# Fitting a nanobody to a phosphocarrier protein

A methionine near the start of a short helix marks the site studied here, on a phosphocarrier protein from Eubacteriales. The binder is a nanobody of 126 residues. All structures and outcomes below are computed from models of the complex, not measured.

Target sequence: MLEKKIIVKEQNGLHARPAGAVVKIAGEFKSRVYIDVNGKKANAKSIMGVMSLGVKENQEITIIVDGEDEGDALNALVKLIESNFEI

Starting nanobody: QVQLVESGGGLVQAGGSLRLSCAVSGRTSSVAESGWFRQAPGKEREFVATIIVETGRILYADSVKGRFTISRDTAKNMVFLQMNSLKIEDTALYYCAVTLKLTPSTSPSDIGKIYWGQGTQVTVSS

Modelled complex:
Amino acid sequence: MLEKKIIVKEQNGLHARPAGAVVKIAGEFKSRVYIDVNGKKANAKSIMGVMSLGVKENQEITIIVDGEDEGDALNALVKLIESNFEI
Amino acid sequence: QVQLVESGGGLVQAGGSLRLSCAVSGRTSSVAESGWFRQAPGKEREFVATIIVETGRILYADSVKGRFTISRDTAKNMVFLQMNSLKIEDTALYYCAVTLKLTPSTSPSDIGKIYWGQGTQVTVSS
Repeated sequence: MLEKKIIVKEQNGLHARPAGAVVKIAGEFKSRVYIDVNGKKANAKSIMGVMSLGVKENQEITIIVDGEDEGDALNALVKLIESNFEI
Repeated sequence: QVQLVESGGGLVQAGGSLRLSCAVSGRTSSVAESGWFRQAPGKEREFVATIIVETGRILYADSVKGRFTISRDTAKNMVFLQMNSLKIEDTALYYCAVTLKLTPSTSPSDIGKIYWGQGTQVTVSS
């Protein structure tokens, strides 16, 4: 299991489009992927779940990955977020 | 492409129950998750519940946890929301929502696409 804190810089946070991008990337991996925000945890393979976190611009989130490909999954999600959800 | 038709809203006294239904048609084998959102007067639309089709995993908003139950009938392509112990604060227009499975060929404009029903009004009176 790996964890990483990262800041979401997207202007409207994890609204539907960024949430969709997260789900698309997370879905490429066999690992479980979660996003935690202030104790609220959502499955990063669920668009509605990611949106439910209410993440805003410049808010810190924790990415949690657990599985056989967890290193690759974490790296891909960090790159996605650093690219401002470009896919 | 995907149509959603909600039903089951109405007027109910506080402490009462209602069951919302949503009939989903079109591309139903491609549905990735089904859920419910609501919008109270003067407020933004807020998440209520979702279920992931493939795994059956469910998430509820904290404000409804323990009182509301989401379920699906896969054979009939129906999504339900059983609402118990209703409070005045639950008064809202309730929307059924679905997302479709994302694939490598999914166009950029379809990423994050949510299909919405027209909504069904739930009014909780004292």

Numbering is sequential along each chain, not by an antibody scheme. Initially, target Met48 rests against binder Glu33, Phe37 and Thr50, while the binder's CDR3 loop reaches the helix bearing target Lys24. Each design is made from, and compared with, the parent sequence, meaning the best one so far.

## Design 1

What follows from glycine in place of Ser34 in CDR1 and arginine in place of Pro104 in CDR3?

Prediction: The modelled interface improves, and both swaps are kept. Position 34 still grazes target Met48, while Arg104 gives up proline's faint contact with target Lys24. Binder Leu102 gains target Gly20, and binder Thr103 loses its backbone hydrogen bond to Lys24. These contacts do not clearly explain the gain.

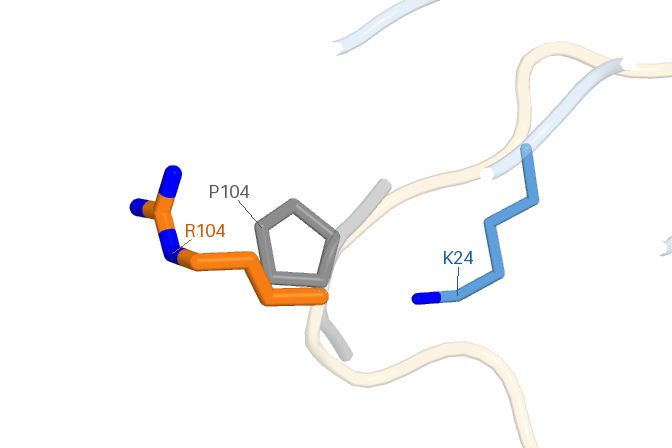
Arginine (orange) in place of Pro104 (gray), with target Lys24 (blue). Each close-up shows one of several predicted models, with close polar atoms joined by dashes; some don't hold up in repeat predictions, and the text doesn't count them.

## Design 2

How does CDR3 fare with threonine in place of Leu102 and glutamate in place of Ile114?

Prediction: The nanobody is far less likely to bind, by the model, and the parent sequence stands. Leu102 lay against target Gly20, Val23 and Lys24, and Ile114 against target Met51. The variant cannot be placed reliably, perhaps because polar groups suit these nonpolar contacts poorly.

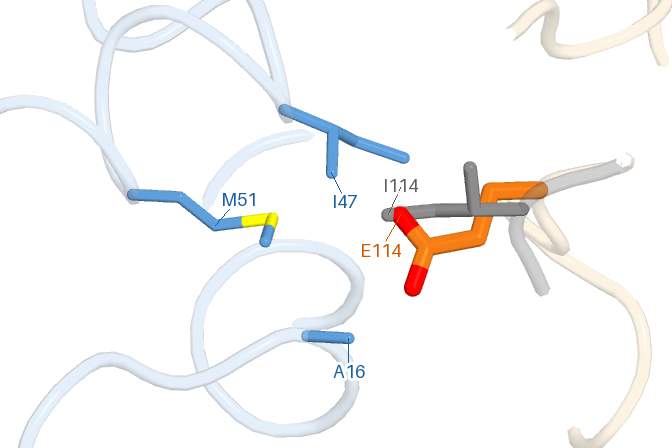
Glutamate in place of Ile114, overlaid on the parent pose, with target Ala16, Ile47 and Met51.

## Design 3

What happens with leucine in place of Glu33 in CDR1 and phenylalanine in place of Arg57 in CDR2?

Prediction: The modelled interaction gets much weaker, with no dependable pose, and neither swap stays. Glu33 hydrogen-bonded to target Ser46 and the backbone of target Ile47 and Met48, which leucine's side chain cannot do. That is a plausible cause, although Arg57, near target Arg32, changes too.

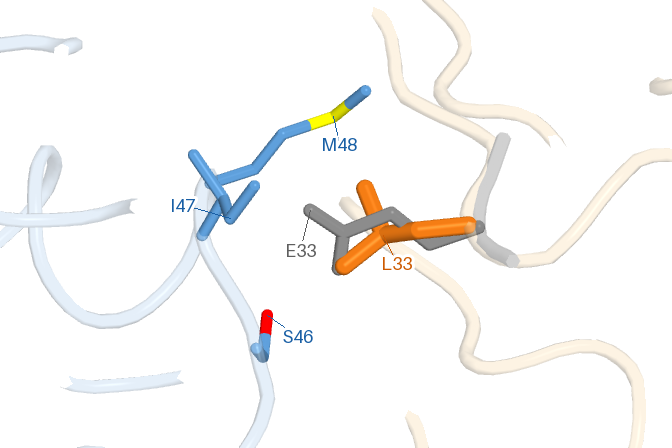
Leucine in place of Glu33, overlaid on the parent pose, with target Ser46, Ile47 and Met48.

## Design 4

What about aspartate in place of Glu33, with valine in place of Ile111 in CDR3?

Prediction: Modelled binding is far weaker and the pose uncertain, so both are dropped. Aspartate keeps the charge but may be too short for glutamate's hydrogen bonds. Valine also trims a side chain that met target Gly20, Ala21, Lys24 and Ile87, so this design alone cannot assign the loss.

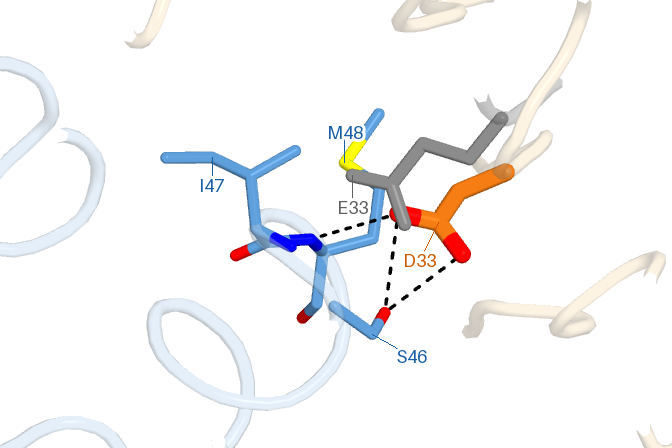
Aspartate in place of Glu33, with target Ser46, Ile47 and Met48.

## Design 5

What does leucine in place of Gly35 do in CDR1?

Prediction: The modelled interface deteriorates sharply, and glycine stays. Gly35 sat just within reach of target Met48, and the variant finds no convincing pose. A side chain here probably takes up room that the methionine or neighbouring binder residues need.

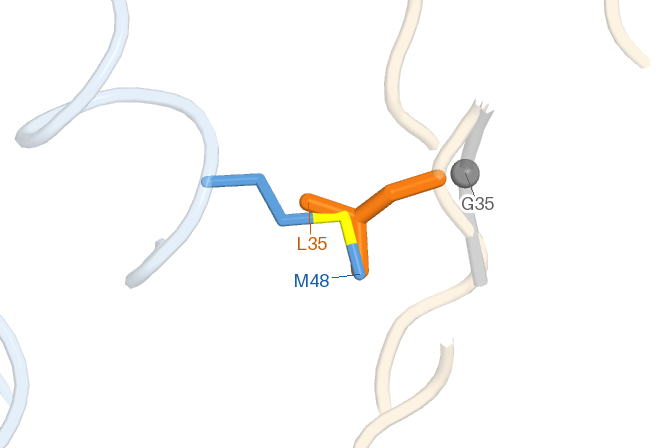
Leucine in place of Gly35, overlaid on the parent pose, with target Met48.

## Design 6

How does CDR3 respond to alanine in place of Ser109 and aspartate in place of Gly112?

Prediction: The design is much less likely to bind, by the model, and is set aside without a reliable pose. Ser109 brushed target Arg17, while Gly112 skimmed target Ala16, Arg17, Gly20 and Ile47. Aspartate may crowd that close approach, though neither swap is tested alone.

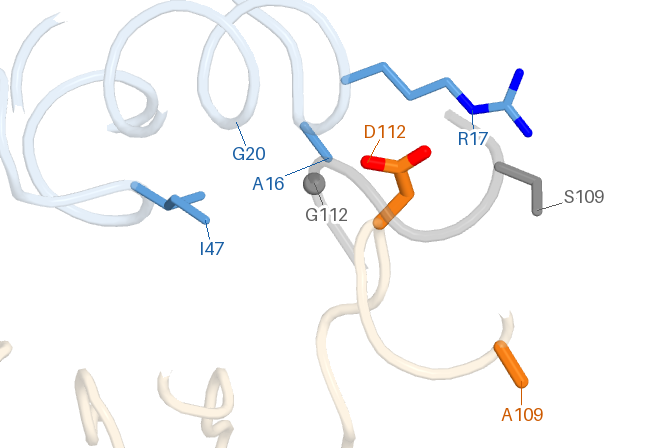
Aspartate in place of Gly112 and alanine in place of Ser109, overlaid on the parent pose, with target Ala16, Arg17, Gly20 and Ile47.

## Design 7

What does valine in place of Ile111 do by itself?

Prediction: Modelled binding is about the same, and the parent sequence is retained. Valine loses target Lys24 but still meets Gly20, Ala21 and Ile87. This tolerance points to Asp33 as the likely main cause of the loss in design 4.

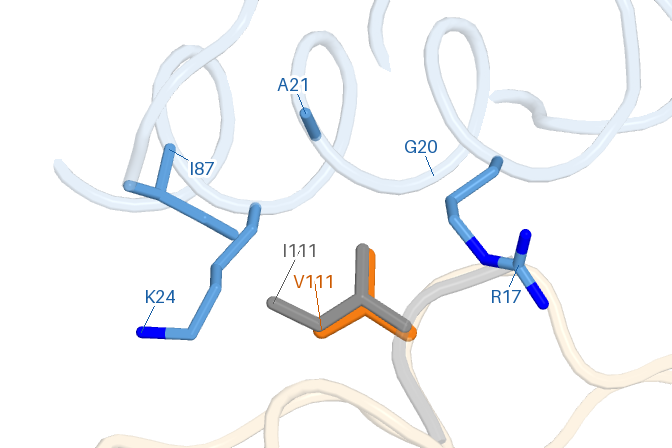
Valine in place of Ile111, with target Arg17, Gly20, Ala21, Lys24 and Ile87.

## Design 8

What comes of tyrosine in place of Leu59 in CDR2?

Prediction: The modelled interaction gets far weaker, so leucine remains. Leu59 rested on target Gly49, whereas tyrosine makes no lasting contact. Its long, rigid ring may be unable to settle where the smaller leucine approaches the helix.

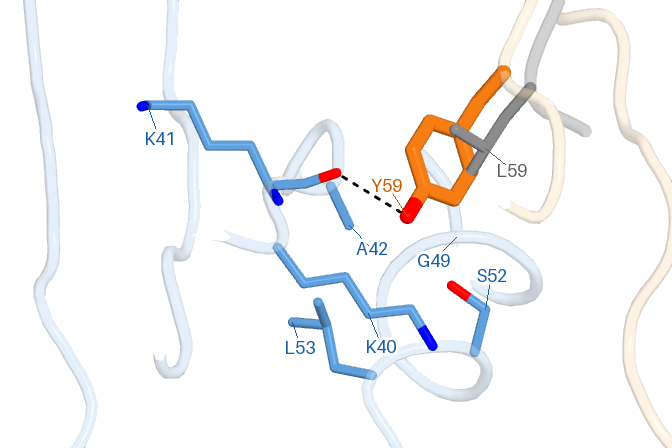
Tyrosine in place of Leu59, with target Lys40, Lys41, Ala42, Gly49, Ser52 and Leu53.

## Design 9

What is the effect of serine in place of Arg57?

Prediction: Modelled binding is stronger, and Ser57 joins the parent sequence. Arginine held a positive charge near target Arg32. Serine removes that likely repulsion and hydrogen-bonds to target Asn43, while binder Ile52 gains contact with target Lys45.

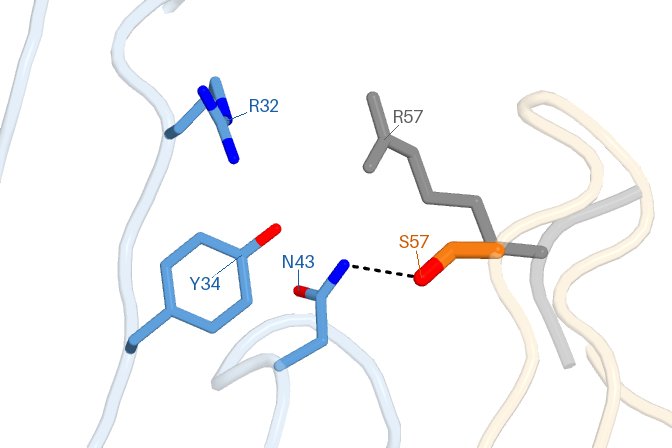
Serine in place of Arg57, with target Arg32, Tyr34 and Asn43.

## Design 10

What happens with proline in place of both Leu102 and Arg104?

Prediction: The modelled interface deteriorates greatly, and neither proline is kept. Pro102 retains target Lys24 but loses Gly20 and Val23. Position 104 stops brushing target Lys24 and Glu28, and binder Leu59 loses target Ala42. The prolines may restrict CDR3 to a less suitable shape.

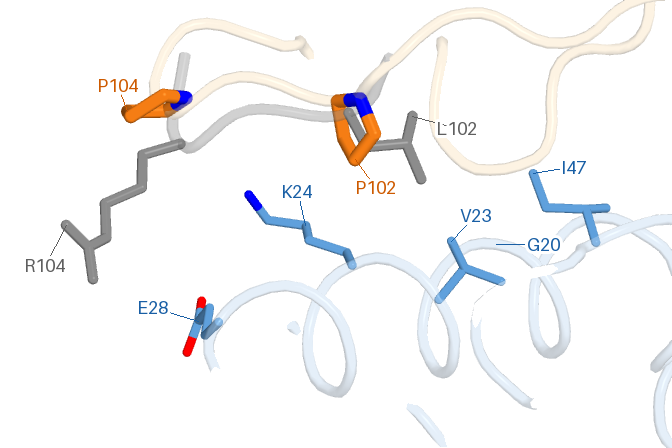
Proline in place of Leu102 and Arg104, with target Gly20, Val23, Lys24, Glu28 and Ile47.

## Design 11

How does the binder fare with arginine in place of Gly35 and phenylalanine in place of Leu59?

Prediction: It is far less likely to bind, by the model, and both swaps are discarded. No trustworthy pose emerges. Arginine adds bulk and charge beside target Met48, and a ring replaces the leucine that met target Ala42 and Gly49. Designs 5 and 8 suggest either could be responsible.

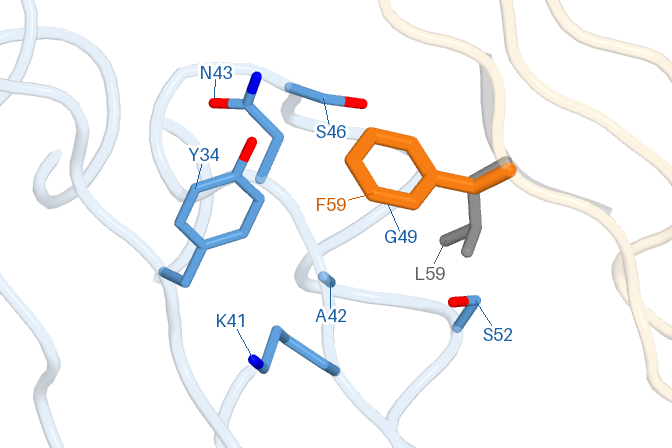
Phenylalanine in place of Leu59, overlaid on the parent pose, with target residues including Ala42 and Gly49.

## Design 12

What follows from phenylalanine in place of Ile52 in CDR2 and lysine in place of Leu102?

Prediction: Modelled binding is much weaker, leaving the parent sequence unchanged. Ile52 fitted against target Asn43, Lys45 and Ser46, but phenylalanine only grazes Asn43. Lys102 trades leucine's contacts for a faint one with target Gly27. The pose shifts and binder Ser57 loses its hydrogen bond, which new contacts with target Ile47 and Met51 apparently cannot offset.

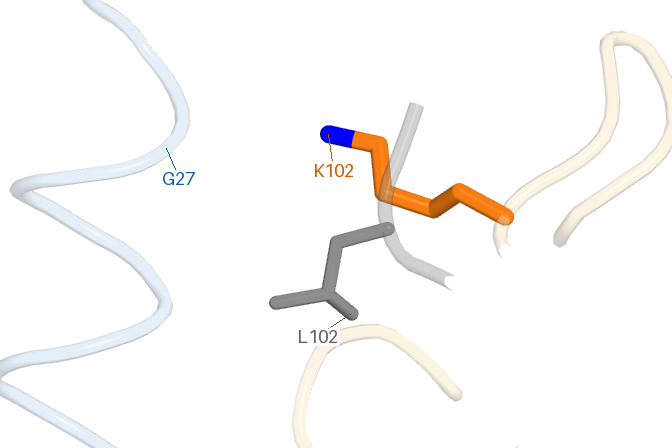
Lysine in place of Leu102, with the old binder overlaid on the new pose, and target Gly27.

## Design 13

What about alanine in place of Ser57 and phenylalanine in place of Ile111?

Prediction: The modelled interaction gets far weaker, and both are dropped. Alanine lacks the hydroxyl that bonded to target Asn43. Phe111 keeps isoleucine's partners and adds target Arg17, while binder Thr99 gains target Met48 and binder Leu102 loses target Val23. The missing bond, the larger ring or both may be the cause.

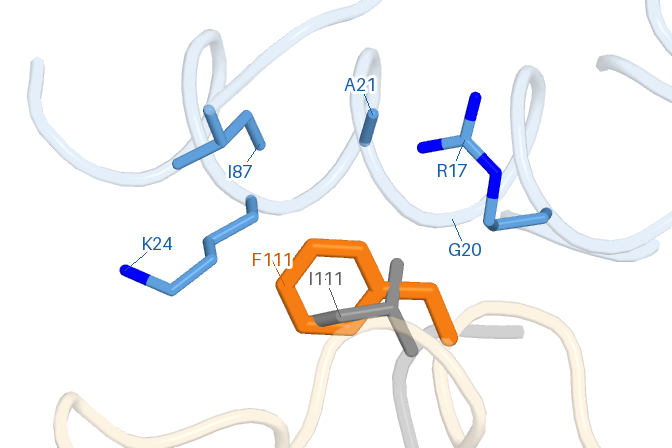
Phenylalanine in place of Ile111, with target Arg17, Gly20, Ala21, Lys24 and Ile87.

## Design 14

What does methionine in place of both Gly35 and Ile52 do?

Prediction: The modelled interface deteriorates severely, and neither swap survives. The nanobody sits differently: position 35 moves from target Met48 to Ile47, and position 52 leaves target Asn43, Lys45 and Ser46 for Met48. The long side chains may not fit the earlier arrangement.

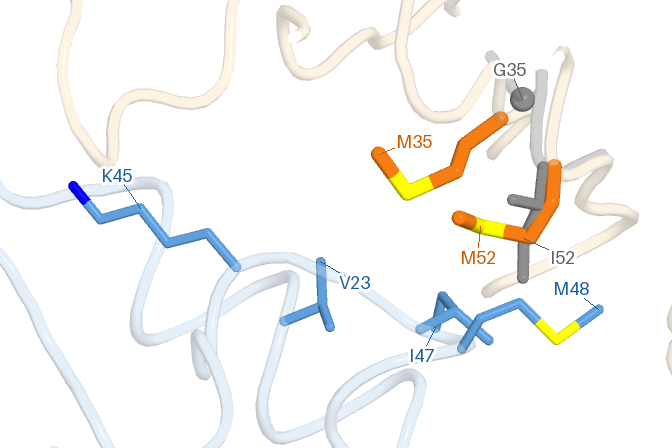
Methionine in place of Ile52 and Gly35, with the old binder overlaid on the new pose, and target Val23, Lys45, Ile47 and Met48.

## Design 15

How does asparagine in place of Ile52 compare?

Prediction: Modelled binding is weaker, so isoleucine stays. Asparagine keeps no stable hold on the target. Binder Ser57, Leu59 and Phe47 lose target Asn43, Ala42 and Met48, respectively, although binder Phe37 gains target Met51 and binder Thr99 gains Met48. Isoleucine's branched, nonpolar shape may help seat CDR2.

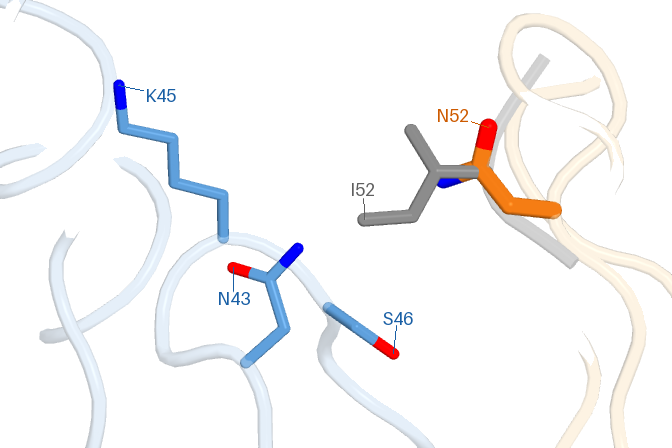
Asparagine in place of Ile52, with target Asn43, Lys45 and Ser46.

## Design 16

How does CDR3 respond to valine in place of Thr99 and proline in place of Lys101?

Prediction: The modelled interaction gets stronger, and both swaps enter the parent sequence. Position 99 still meets target Ile47, and position 101 still has no persistent contact. Binder Ile114 gains Ile47, while binder Leu102 loses target Gly20 and Val23. Valine may suit the nonpolar Ile47 better, and proline may steady the loop, but their shares are unknown.

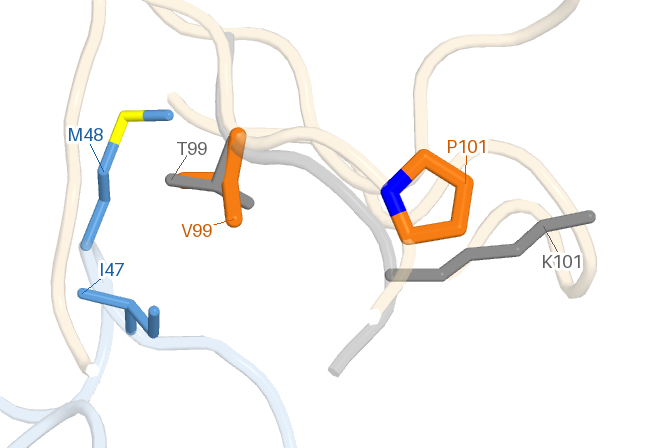
Valine in place of Thr99 and proline in place of Lys101, with target Ile47 and Met48.

## Design 17

What comes of asparagine in place of Gly35 and threonine in place of Ser109?

Prediction: By the model, this design is far less likely to bind, and it is not kept. Gly35 and Ser109 lightly touched target Met48 and Arg17, respectively, and the new pose is uncertain. Crowding at position 35 would fit the other swaps there, though threonine may contribute.

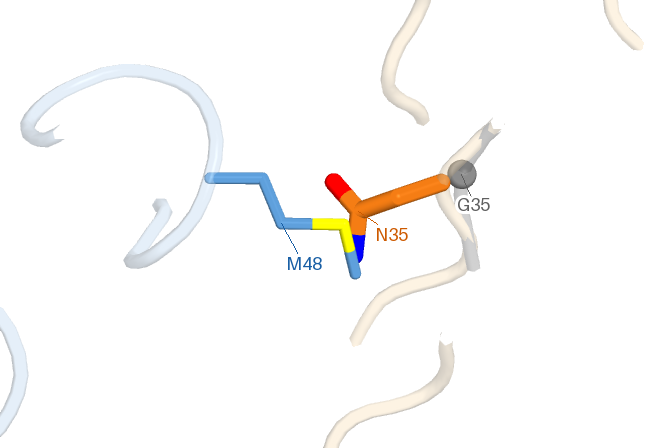
Asparagine in place of Gly35, overlaid on the parent pose, with target Met48.

## Design 18

What happens with isoleucine in place of Ser57 and valine in place of Ile111?

Prediction: The modelled interface deteriorates steeply, with no reliable pose, and the parent sequence stands. Isoleucine cannot supply serine's hydrogen bond to target Asn43. Since Val111 made little difference in an earlier parent sequence, Ile57 is the likelier cause.

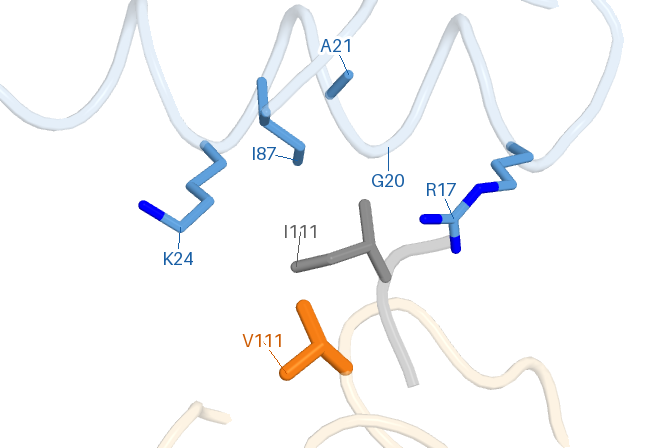
Valine in place of Ile111, overlaid on the parent pose, with target Arg17, Gly20, Ala21, Lys24 and Ile87.

## Design 19

What is the effect of arginine in place of Ser57?

Prediction: Modelled binding is far weaker, and serine is retained. The bond to target Asn43 disappears and positive charge returns beside target Arg32. Binder Ile52 also loses target Lys45, and binder Ile111 loses target Ala21. This reversal supports the reading of design 9.

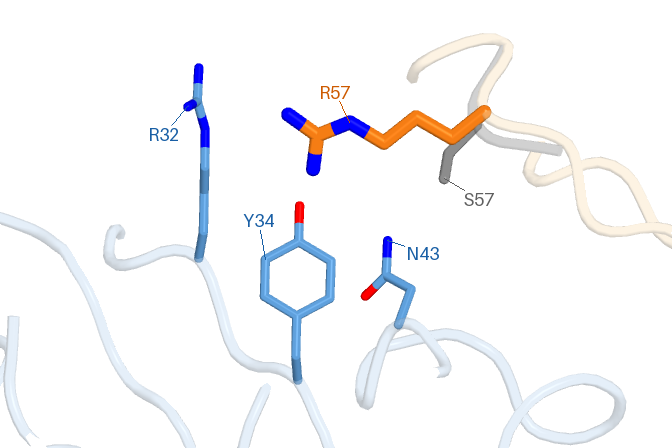
Arginine in place of Ser57, with target Arg32, Tyr34 and Asn43.

## What this target wants

Design 16 is the best overall, with a confidently modelled interface and far stronger predicted binding than the start. It carries the new residues Gly34, Ser57, Val99, Pro101 and Arg104.

Final nanobody: QVQLVESGGGLVQAGGSLRLSCAVSGRTSSVAEGGWFRQAPGKEREFVATIIVETGSILYADSVKGRFTISRDTAKNMVFLQMNSLKIEDTALYYCAVVLPLTRSTSPSDIGKIYWGQGTQVTVSS

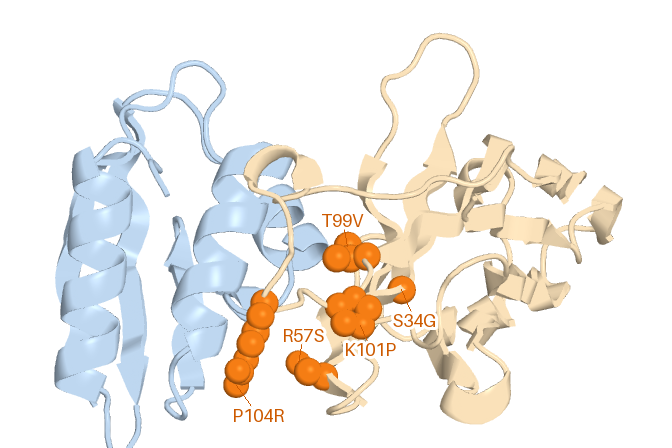
The final complex, with the target pale blue, the binder pale orange and the changed side chains as orange spheres.

The predictions favor a largely nonpolar cradle for target Ile47, Met48 and Met51, formed by binder Phe37, Phe47, Thr50, Ala97, Val99 and Ile114, with Gly35 apparently leaving room. Beside it, they favor glutamate at binder position 33, bonding to target Ser46 and the backbone at the start of the helix, and a small, neutral serine at 57, bonding to target Asn43.

Branched aliphatic side chains suit binder positions 52, 59, 102 and 111, with valine about as good as isoleucine at 111. The predictions argue against bulk at 35, a ring at 59, asparagine at 52 and positive charge at 57. Less directly, from paired swaps, they also discourage shortening Glu33, enlarging Gly112 or making positions 102 and 114 polar.